The target is a type VI secretion system ImpA family N-terminal domain-containing protein from Escherichia.

Target sequence: MDKKFILDLTVNTTDPKNNKEFLWLSYSINNLSSVKYEKSYWMTLEKRCLSLFSENGYDLQTGAWFCLISSHLHSWEGLAIASWKFADSFVKQKKCWPPSTATQMRANILIWYIKNVIPAIQTLPDDEKTYSSLTLLEDALILLTELEYNLFSDKCFIISNMLAELRRQNNDGAEISDSEQHASATPDTKNIKPVSKVLSQDVNVNDIPVKNNNA

Starting binder: SEEQEKYEKSLEKELSKMSSKEIREKMKEETKKAAKHDAKNSNPFKPINLLFQFLSAAREILRRRKKKKKKK

Predicted complex (target, then binder):
Amino acid sequence: MDKKFILDLTVNTTDPKNNKEFLWLSYSINNLSSVKYEKSYWMTLEKRCLSLFSENGYDLQTGAWFCLISSHLHSWEGLAIASWKFADSFVKQKKCWPPSTATQMRANILIWYIKNVIPAIQTLPDDEKTYSSLTLLEDALILLTELEYNLFSDKCFIISNMLAELRRQNNDGAEISDSEQHASATPDTKNIKPVSKVLSQDVNVNDIPVKNNNA
Amino acid sequence: SEEQEKYEKSLEKELSKMSSKEIREKMKEETKKAAKHDAKNSNPFKPINLLFQFLSAAREILRRRKKKKKKK
């Protein structure tokens, strides 16, 4: 997955509903559960997303689909990169289609992310995690948690709960790759939040490194 | 909250009876079912939250089993 290409995409400020690639993607995504999909089909979905981004720019609906597709093809790294672009564009790009004035359309897209991408996060293999991909995903989920609150108030805490779960896992350290020391560049995340959680959860219960990552 | 805690304990009890392979297949099945849910007709967050809690419980059991295998 080309991280720089994804992150540098210019946003699409126009409605893509008459674009043939967008329509094909919409149909294909809405029918994923009807067939068993091979890796080659996921690769076709990715190729169609990247083609659409290159020709028309990045829109939030295709961006949400791309998060799911990237999780299937590229595990934690693809999910993290796609989710960061999605969250960053959603928050910072008021004209990224659908524009911020289209509140209900944006809310529906975030609901789609919650419904489809969050379960994908919960099913990704733990042994494919890297500290850098988790840090980037946490940064994306921080932005999305703010959006969840702004759009749904106290009706939905699913993204915030996913973030809390990942932070517990990331702070345990014993299950994270050797690059952990280099990727913990945001010490305020550790200093601010998890004092009580660190004391109550990690040392005694889940991830005691009794065998130092040995099997 | 009290009802949620009872549900979570019920999930752990049921999932603990299943093999790790059965849990993983159930996770895929429940995710697929939730993706087909018609959100237009109901509160879209209730079924999504139920799925989230199920997957959290299942993942925690799998994590605990993986730790036990590392100690062997």

All structures and outcomes here are model predictions, and none has been checked by experiment.

Step 1 makes I48L and R59Y in the binder's third helix, and the result ranks worse than the starting design, which remains the template (the best design so far). In the template, I48 rests against target I114, K115 and I158, while R59 lies along target Q122 and forms a salt bridge with D126. The variant cannot be placed reliably on the target, so its contacts are unknown. Tyrosine lacks the charge for that salt bridge, a plausible cost, but either substitution could be responsible.

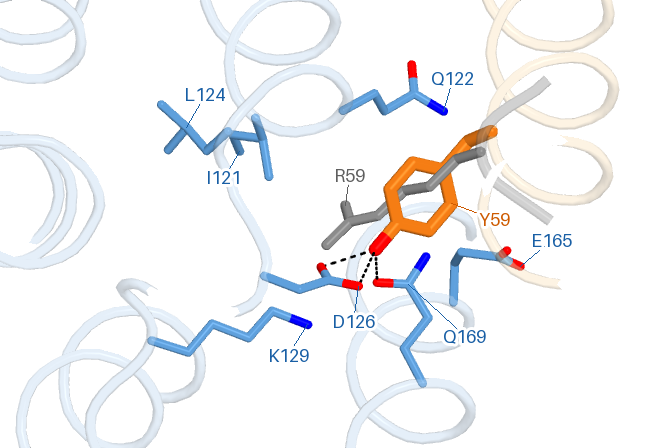
R59Y, with the old side chain in gray, the new one in orange and target residues including Q122, D126 and K129 in blue. Dashes in these pictures mark polar contacts in a single prediction; the text goes by what most predictions agree on, which may be fewer bonds.

Step 2 tries R63M and K67R, farther along the same helix, and the ranking is essentially unchanged. M63 keeps the arginine's contact with target Q169 and also reaches D126, while neither side chain at 67 settles on the target. The binder shifts, and its H37 loses a backbone hydrogen bond to target K115. Gains and losses may cancel here, and the template stays.

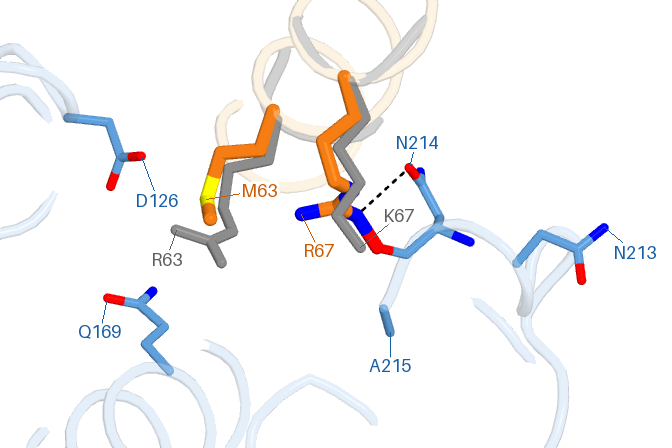
R63M and K67R with target residues including D126 and Q169, the old binder overlaid on the new pose.

In step 3, A34M with N49R is predicted to stabilize the complex. A34, in helix 2, only grazes target K115, whereas methionine is long enough to lie against it. In helix 3, arginine similarly turns a marginal contact with target I158 into real packing. Lysine and arginine both have hydrocarbon stems beneath their charged tips, so each change could be burying more nonpolar surface. The credit cannot be divided, and both substitutions enter the template.

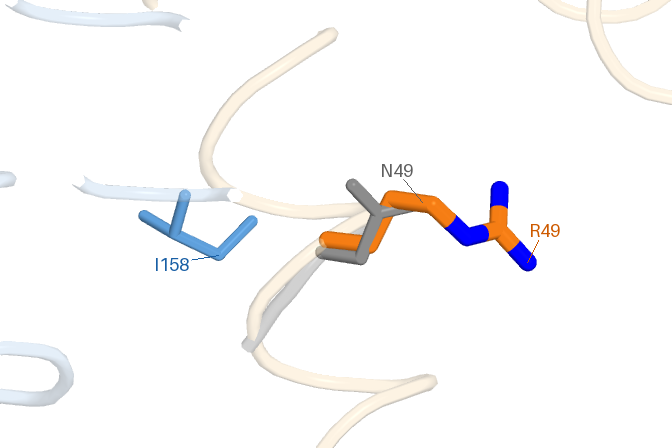
N49R beside target I158.

Step 4 introduces M34H and R59M, which rank worse. H34 still sits against target K115 and adds a hydrogen bond to its backbone. M59, however, hardly reaches target Q122, and gives up the arginine's salt bridge to D126 and its hydrogen bonds to the backbone of Q122 and L124. Binder R49 also comes off target I158. The lost polar contacts at 59 look like the larger cost, although the histidine may contribute. Neither change is kept.

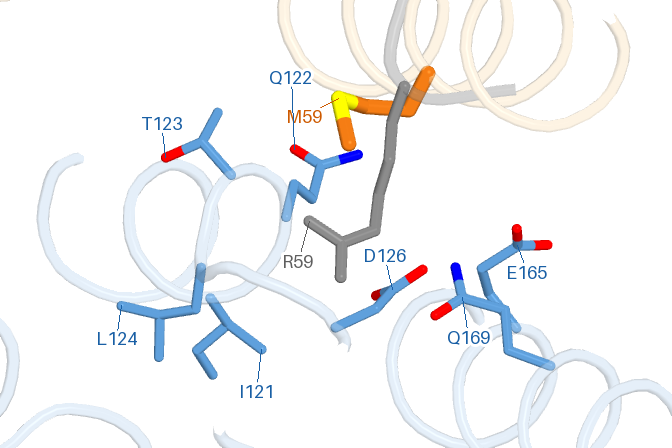
R59M among target residues including Q122, L124 and D126.

With F45M and R59F in step 5, the ranking becomes far worse, and the pair is dropped. F45, in helix 3, normally covers a largely hydrophobic patch made of target I111, F152, K155 and C156. Methionine offers a narrower, more flexible surface than the ring, and phenylalanine at 59 cannot pair with target D126. No dependable pose emerges, so these explanations rest on the template's contacts alone.

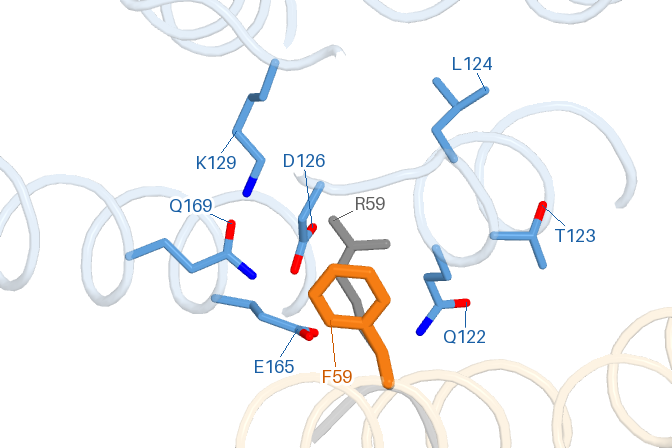
R59F with target residues including Q122, D126 and K129, the variant overlaid on the earlier design's pose.

Step 6 combines F52M and R59K, and this design ranks better. F52, in helix 3, touches target I118, Q122, I158, N161 and M162, with a backbone hydrogen bond to Q122. M52 has a smaller footprint, on I118 and P119. K59 gives up the arginine's hydrogen bonds to the target backbone but keeps the packing on Q122 and the salt bridge to D126, still near the like-charged target K129.

The binder also shifts, bringing its F45 onto target I158. Perhaps the slimmer methionine lets the helix seat more comfortably, though neither substitution is tested alone. Both are carried forward.

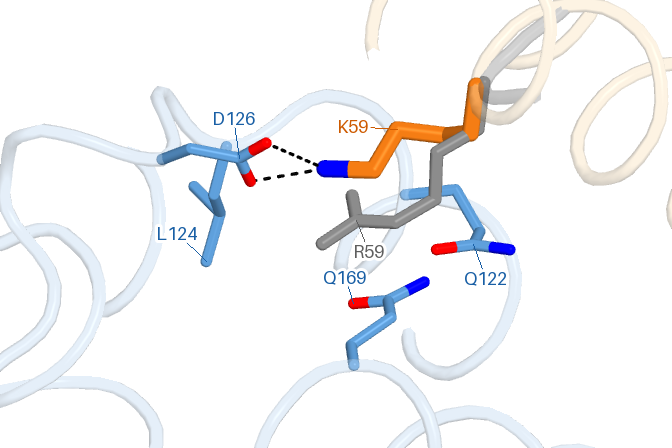
R59K with target Q122, L124, D126 and Q169, the old binder overlaid on the new pose.

L55R and E60D, the helix 3 substitutions of step 7, are predicted to destabilize the complex substantially. L55 lies on target P119 and Q122. Arginine keeps the Q122 contact and hydrogen-bonds to the backbone of P119, but no longer packs against the proline, and the binder adopts a different pose. E60 has no consistent partner, and D60 merely brushes target R168. The likelier problem is a charge where leucine supplied a nonpolar surface, although aspartate is also a poorer helix former than glutamate. The template is retained.

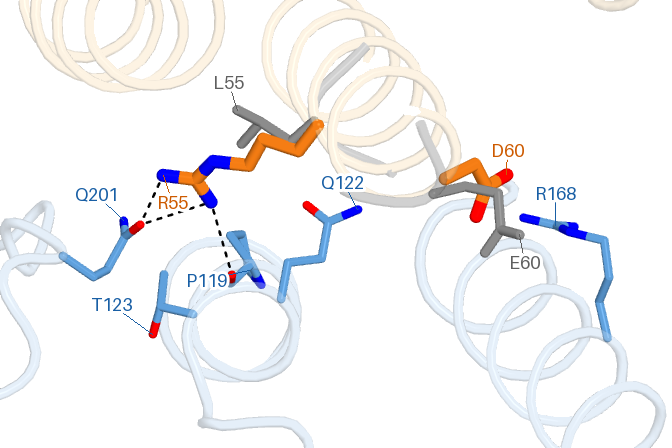
L55R and E60D with target residues including P119, Q122 and R168, the old binder overlaid on the new pose.

Step 8 tests F45E and S56G, and the variant ranks far worse. Of the phenylalanine's partners, target I111, F152, C156 and I158, glutamate keeps only C156. Glycine, also in helix 3, loses the serine's hydrogen bond to target E165 and scarcely touches Q122. As the pose moves, binder M52 gains target Q122, but T31 leaves target P119 and R63 approaches the positive target K129. A carboxylate suits a hydrophobic patch poorly and glycine tends to loosen helices, so both discarded changes may hurt.

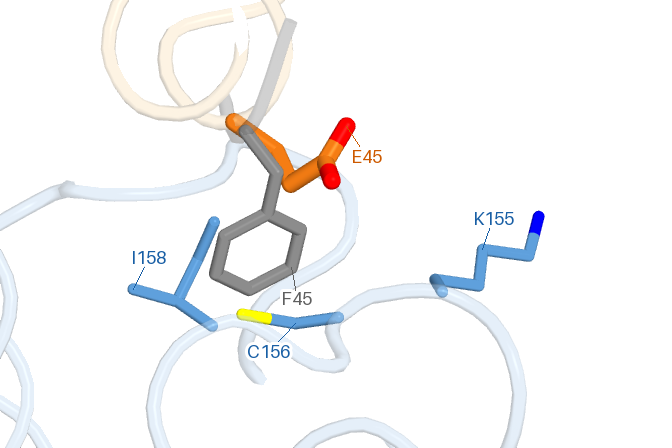
F45E with target K155, C156 and I158, the old binder overlaid on the new pose.

Step 9 makes I48L on its own, with no appreciable change in rank. Leucine holds on to target K115 and I158 but not I114, and a shift in pose takes binder F45 off target I158. A similarly sized hydrophobic residue seems tolerable in this template, but it brings no advantage, so I48 stays.

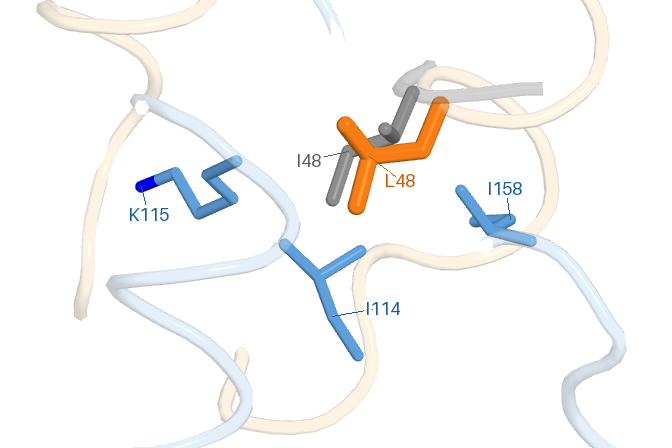
I48L with target I114, K115 and I158.

In step 10, the single substitution N41D is predicted to stabilize the complex and joins the template. Position 41 is in the binder's loop between helices 2 and 3, and neither asparagine nor aspartate makes a lasting contact with the target. The contacts therefore do not explain the gain. An effect on loop shape or overall charge is possible, but that is speculation.

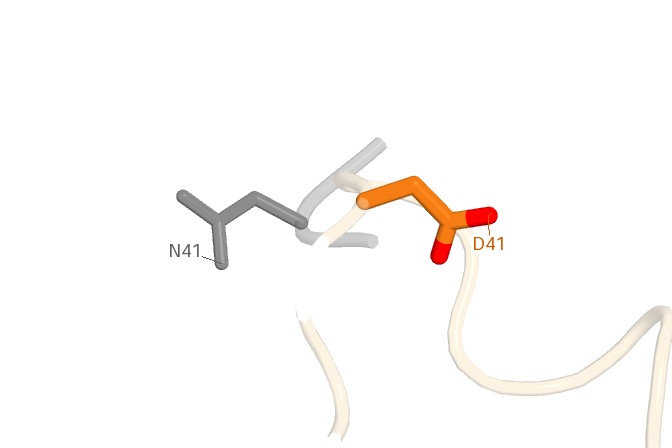
N41D, with no target residue near enough to be drawn.

Step 11 changes helix 2 with A35Q and K36R, and the design ranks about level with the template. A35 is only just in reach of target K115 and N116, while glutamine packs against L68 and N116 and hydrogen-bonds to the N116 backbone. R36 rests on target S33 as the lysine does, and binder M27 gains contact with target Q122. The extra contacts bring no net benefit, possibly because ordering and desolvating a polar side chain costs about what it earns. Neither substitution is adopted.

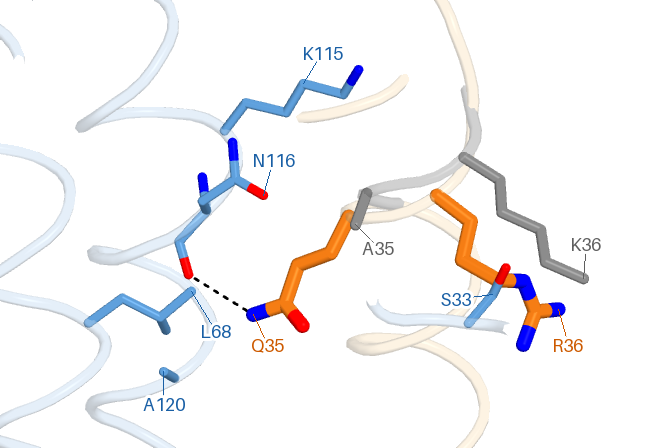
A35Q and K36R with target residues including S33, L68 and N116.

Step 12 makes I48L in the template that now carries D41, and it ranks worse. Leucine touches the same target residues as isoleucine, I114, K115 and I158, but binder F45 again loses target I158. The different branching of leucine may disturb its neighbor's packing. That same loss comes without a penalty in step 9, so it cannot be the whole explanation. Across the two templates leucine is at best neutral, and I48 remains.

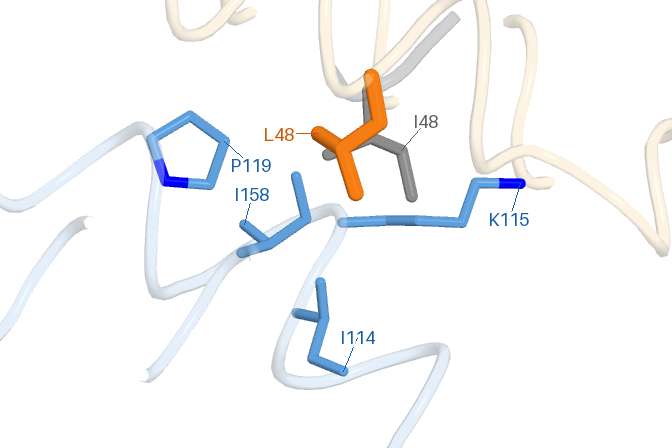
I48L with target I114, K115, P119 and I158.

K36H, in step 13, leaves the ranking much as it is. Histidine keeps the lysine's contact with target S33 and adds a hydrogen bond to it. Together with the arginine in step 11, this suggests a permissive position, where a hydrogen bond to serine may be worth little more than one to water. The template keeps K36.

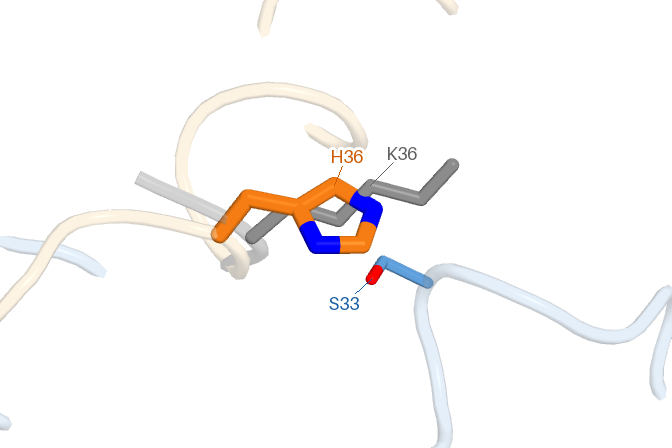
K36H beside target S33.

For step 14 the substitutions are I48R and L55I, which rank far worse and are not retained. There is no trustworthy pose from which to read new contacts. Arginine would put a positive charge between target I114 and I158 and beside K115, a site that isoleucine fills without any charge. The β-branched I55 might also fit target P119 and Q122 less well than leucine. Chemistry points more toward the arginine, but this pair cannot settle it.

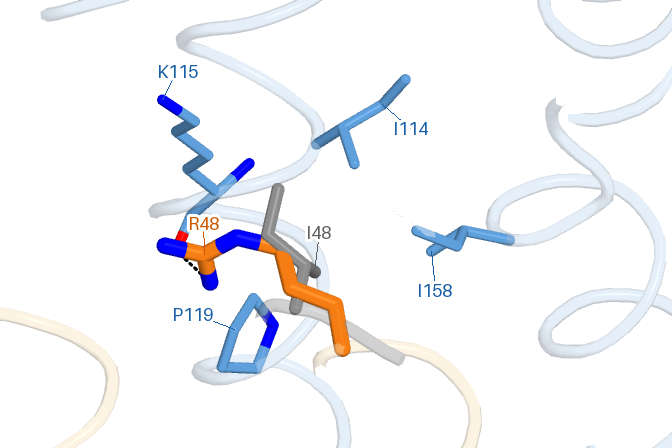
I48R with target I114, K115, P119 and I158.

Step 15 shortens two binder side chains with T31A and L51A, and a large destabilization of the complex is predicted. In the template, T31 from helix 2 and L51 from helix 3 both rest on target P119. A31 still reaches the proline, but A51 loses steady contact with the target. The binder shifts, bringing M27 onto target Q122 and M34 onto P119, without making up the loss. Missing leucine bulk is the most apparent cause, though not an isolated one, and both original residues stay.

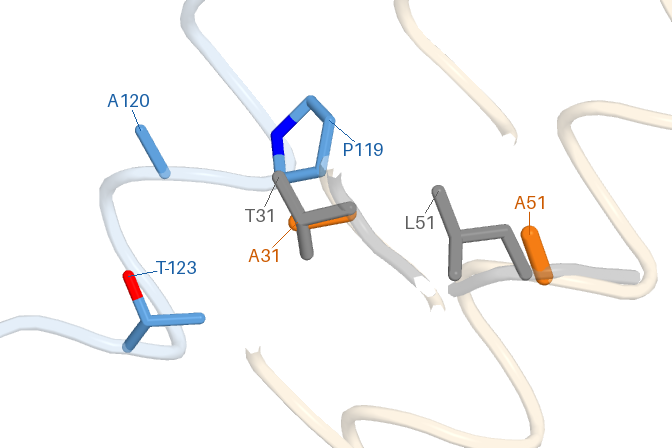
T31A and L51A with target P119, A120 and T123.

Step 16 pairs M27L with S56Y, and the result ranks far worse. Position 27, in helix 2, is marginal either way: methionine skims target Q122 and T123, and leucine only Q122. Tyrosine loses the serine's hydrogen bond to target E165 and finds no stable partner as the pose shifts. It does have a hydroxyl, but probably holds it too far from the helix to stand in for serine. An effect of L27 cannot be excluded, and the template is unchanged.

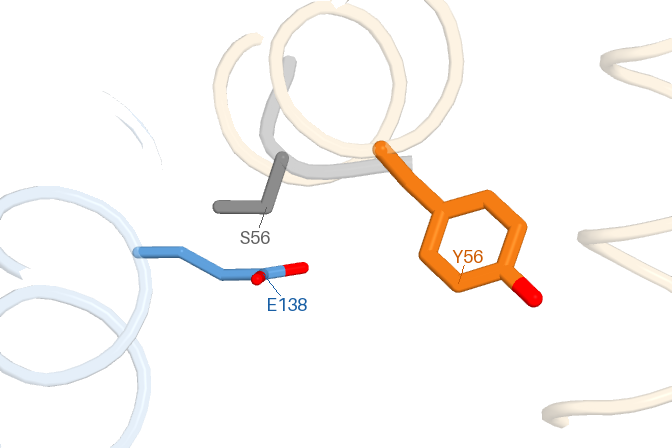
S56Y with target E138, the old binder overlaid on the new pose.

The best design overall is the template from step 10, carrying A34M, N41D, N49R, F52M and R59K. It ranks far better than the start, and its interface is modelled with confidence.

Final binder: SEEQEKYEKSLEKELSKMSSKEIREKMKEETKKMAKHDAKDSNPFKPIRLLMQFLSAAKEILRRRKKKKKKK

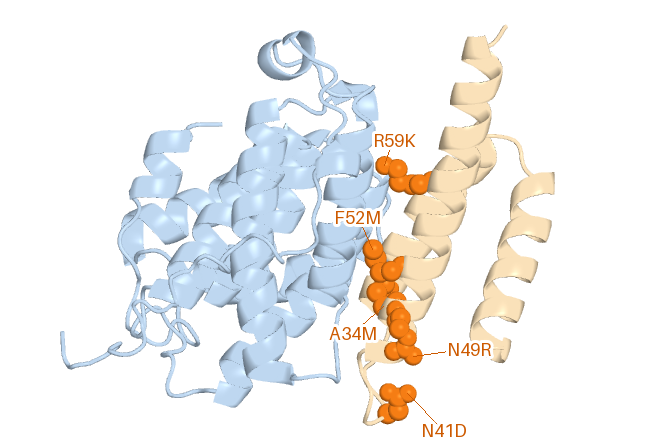
The whole final complex, with the target in pale blue, the binder in pale orange and the side chains that differ from the start as orange spheres.

For this target, the predictions favor a mostly nonpolar face on binder helix 3. That means an aromatic F45 against target I111, F152, C156 and I158, isoleucine at 48 against I114, K115 and I158, and L51, M52 and L55 gathered around target P119, with M52 also reaching I118. From helix 2 and the loop, binder T31 adds to the cover on P119, M34 lies along target K115, and H37 makes a backbone hydrogen bond to that lysine.

Farther along helix 3, the favored designs turn polar, with a small hydrogen-bonding serine at 56 for target E165 and a positive side chain at 59 for target D126. Binder K66 also pairs with target E175 in the final model, though it is never varied. D41 is favored without an evident contact, and R49 arrives in a favorable pair but is not among the final interface contacts.

The predictions argue against charges at binder positions 45, 48 and 55, alanine at 51, glycine or tyrosine at 56, and uncharged residues at 59, bearing in mind that each is seen only alongside a second substitution. Extra hydrogen bonds from positions 35 and 36 bring no predicted gain, so the hydrophobic face and the polar contacts to target D126 and E165 take priority.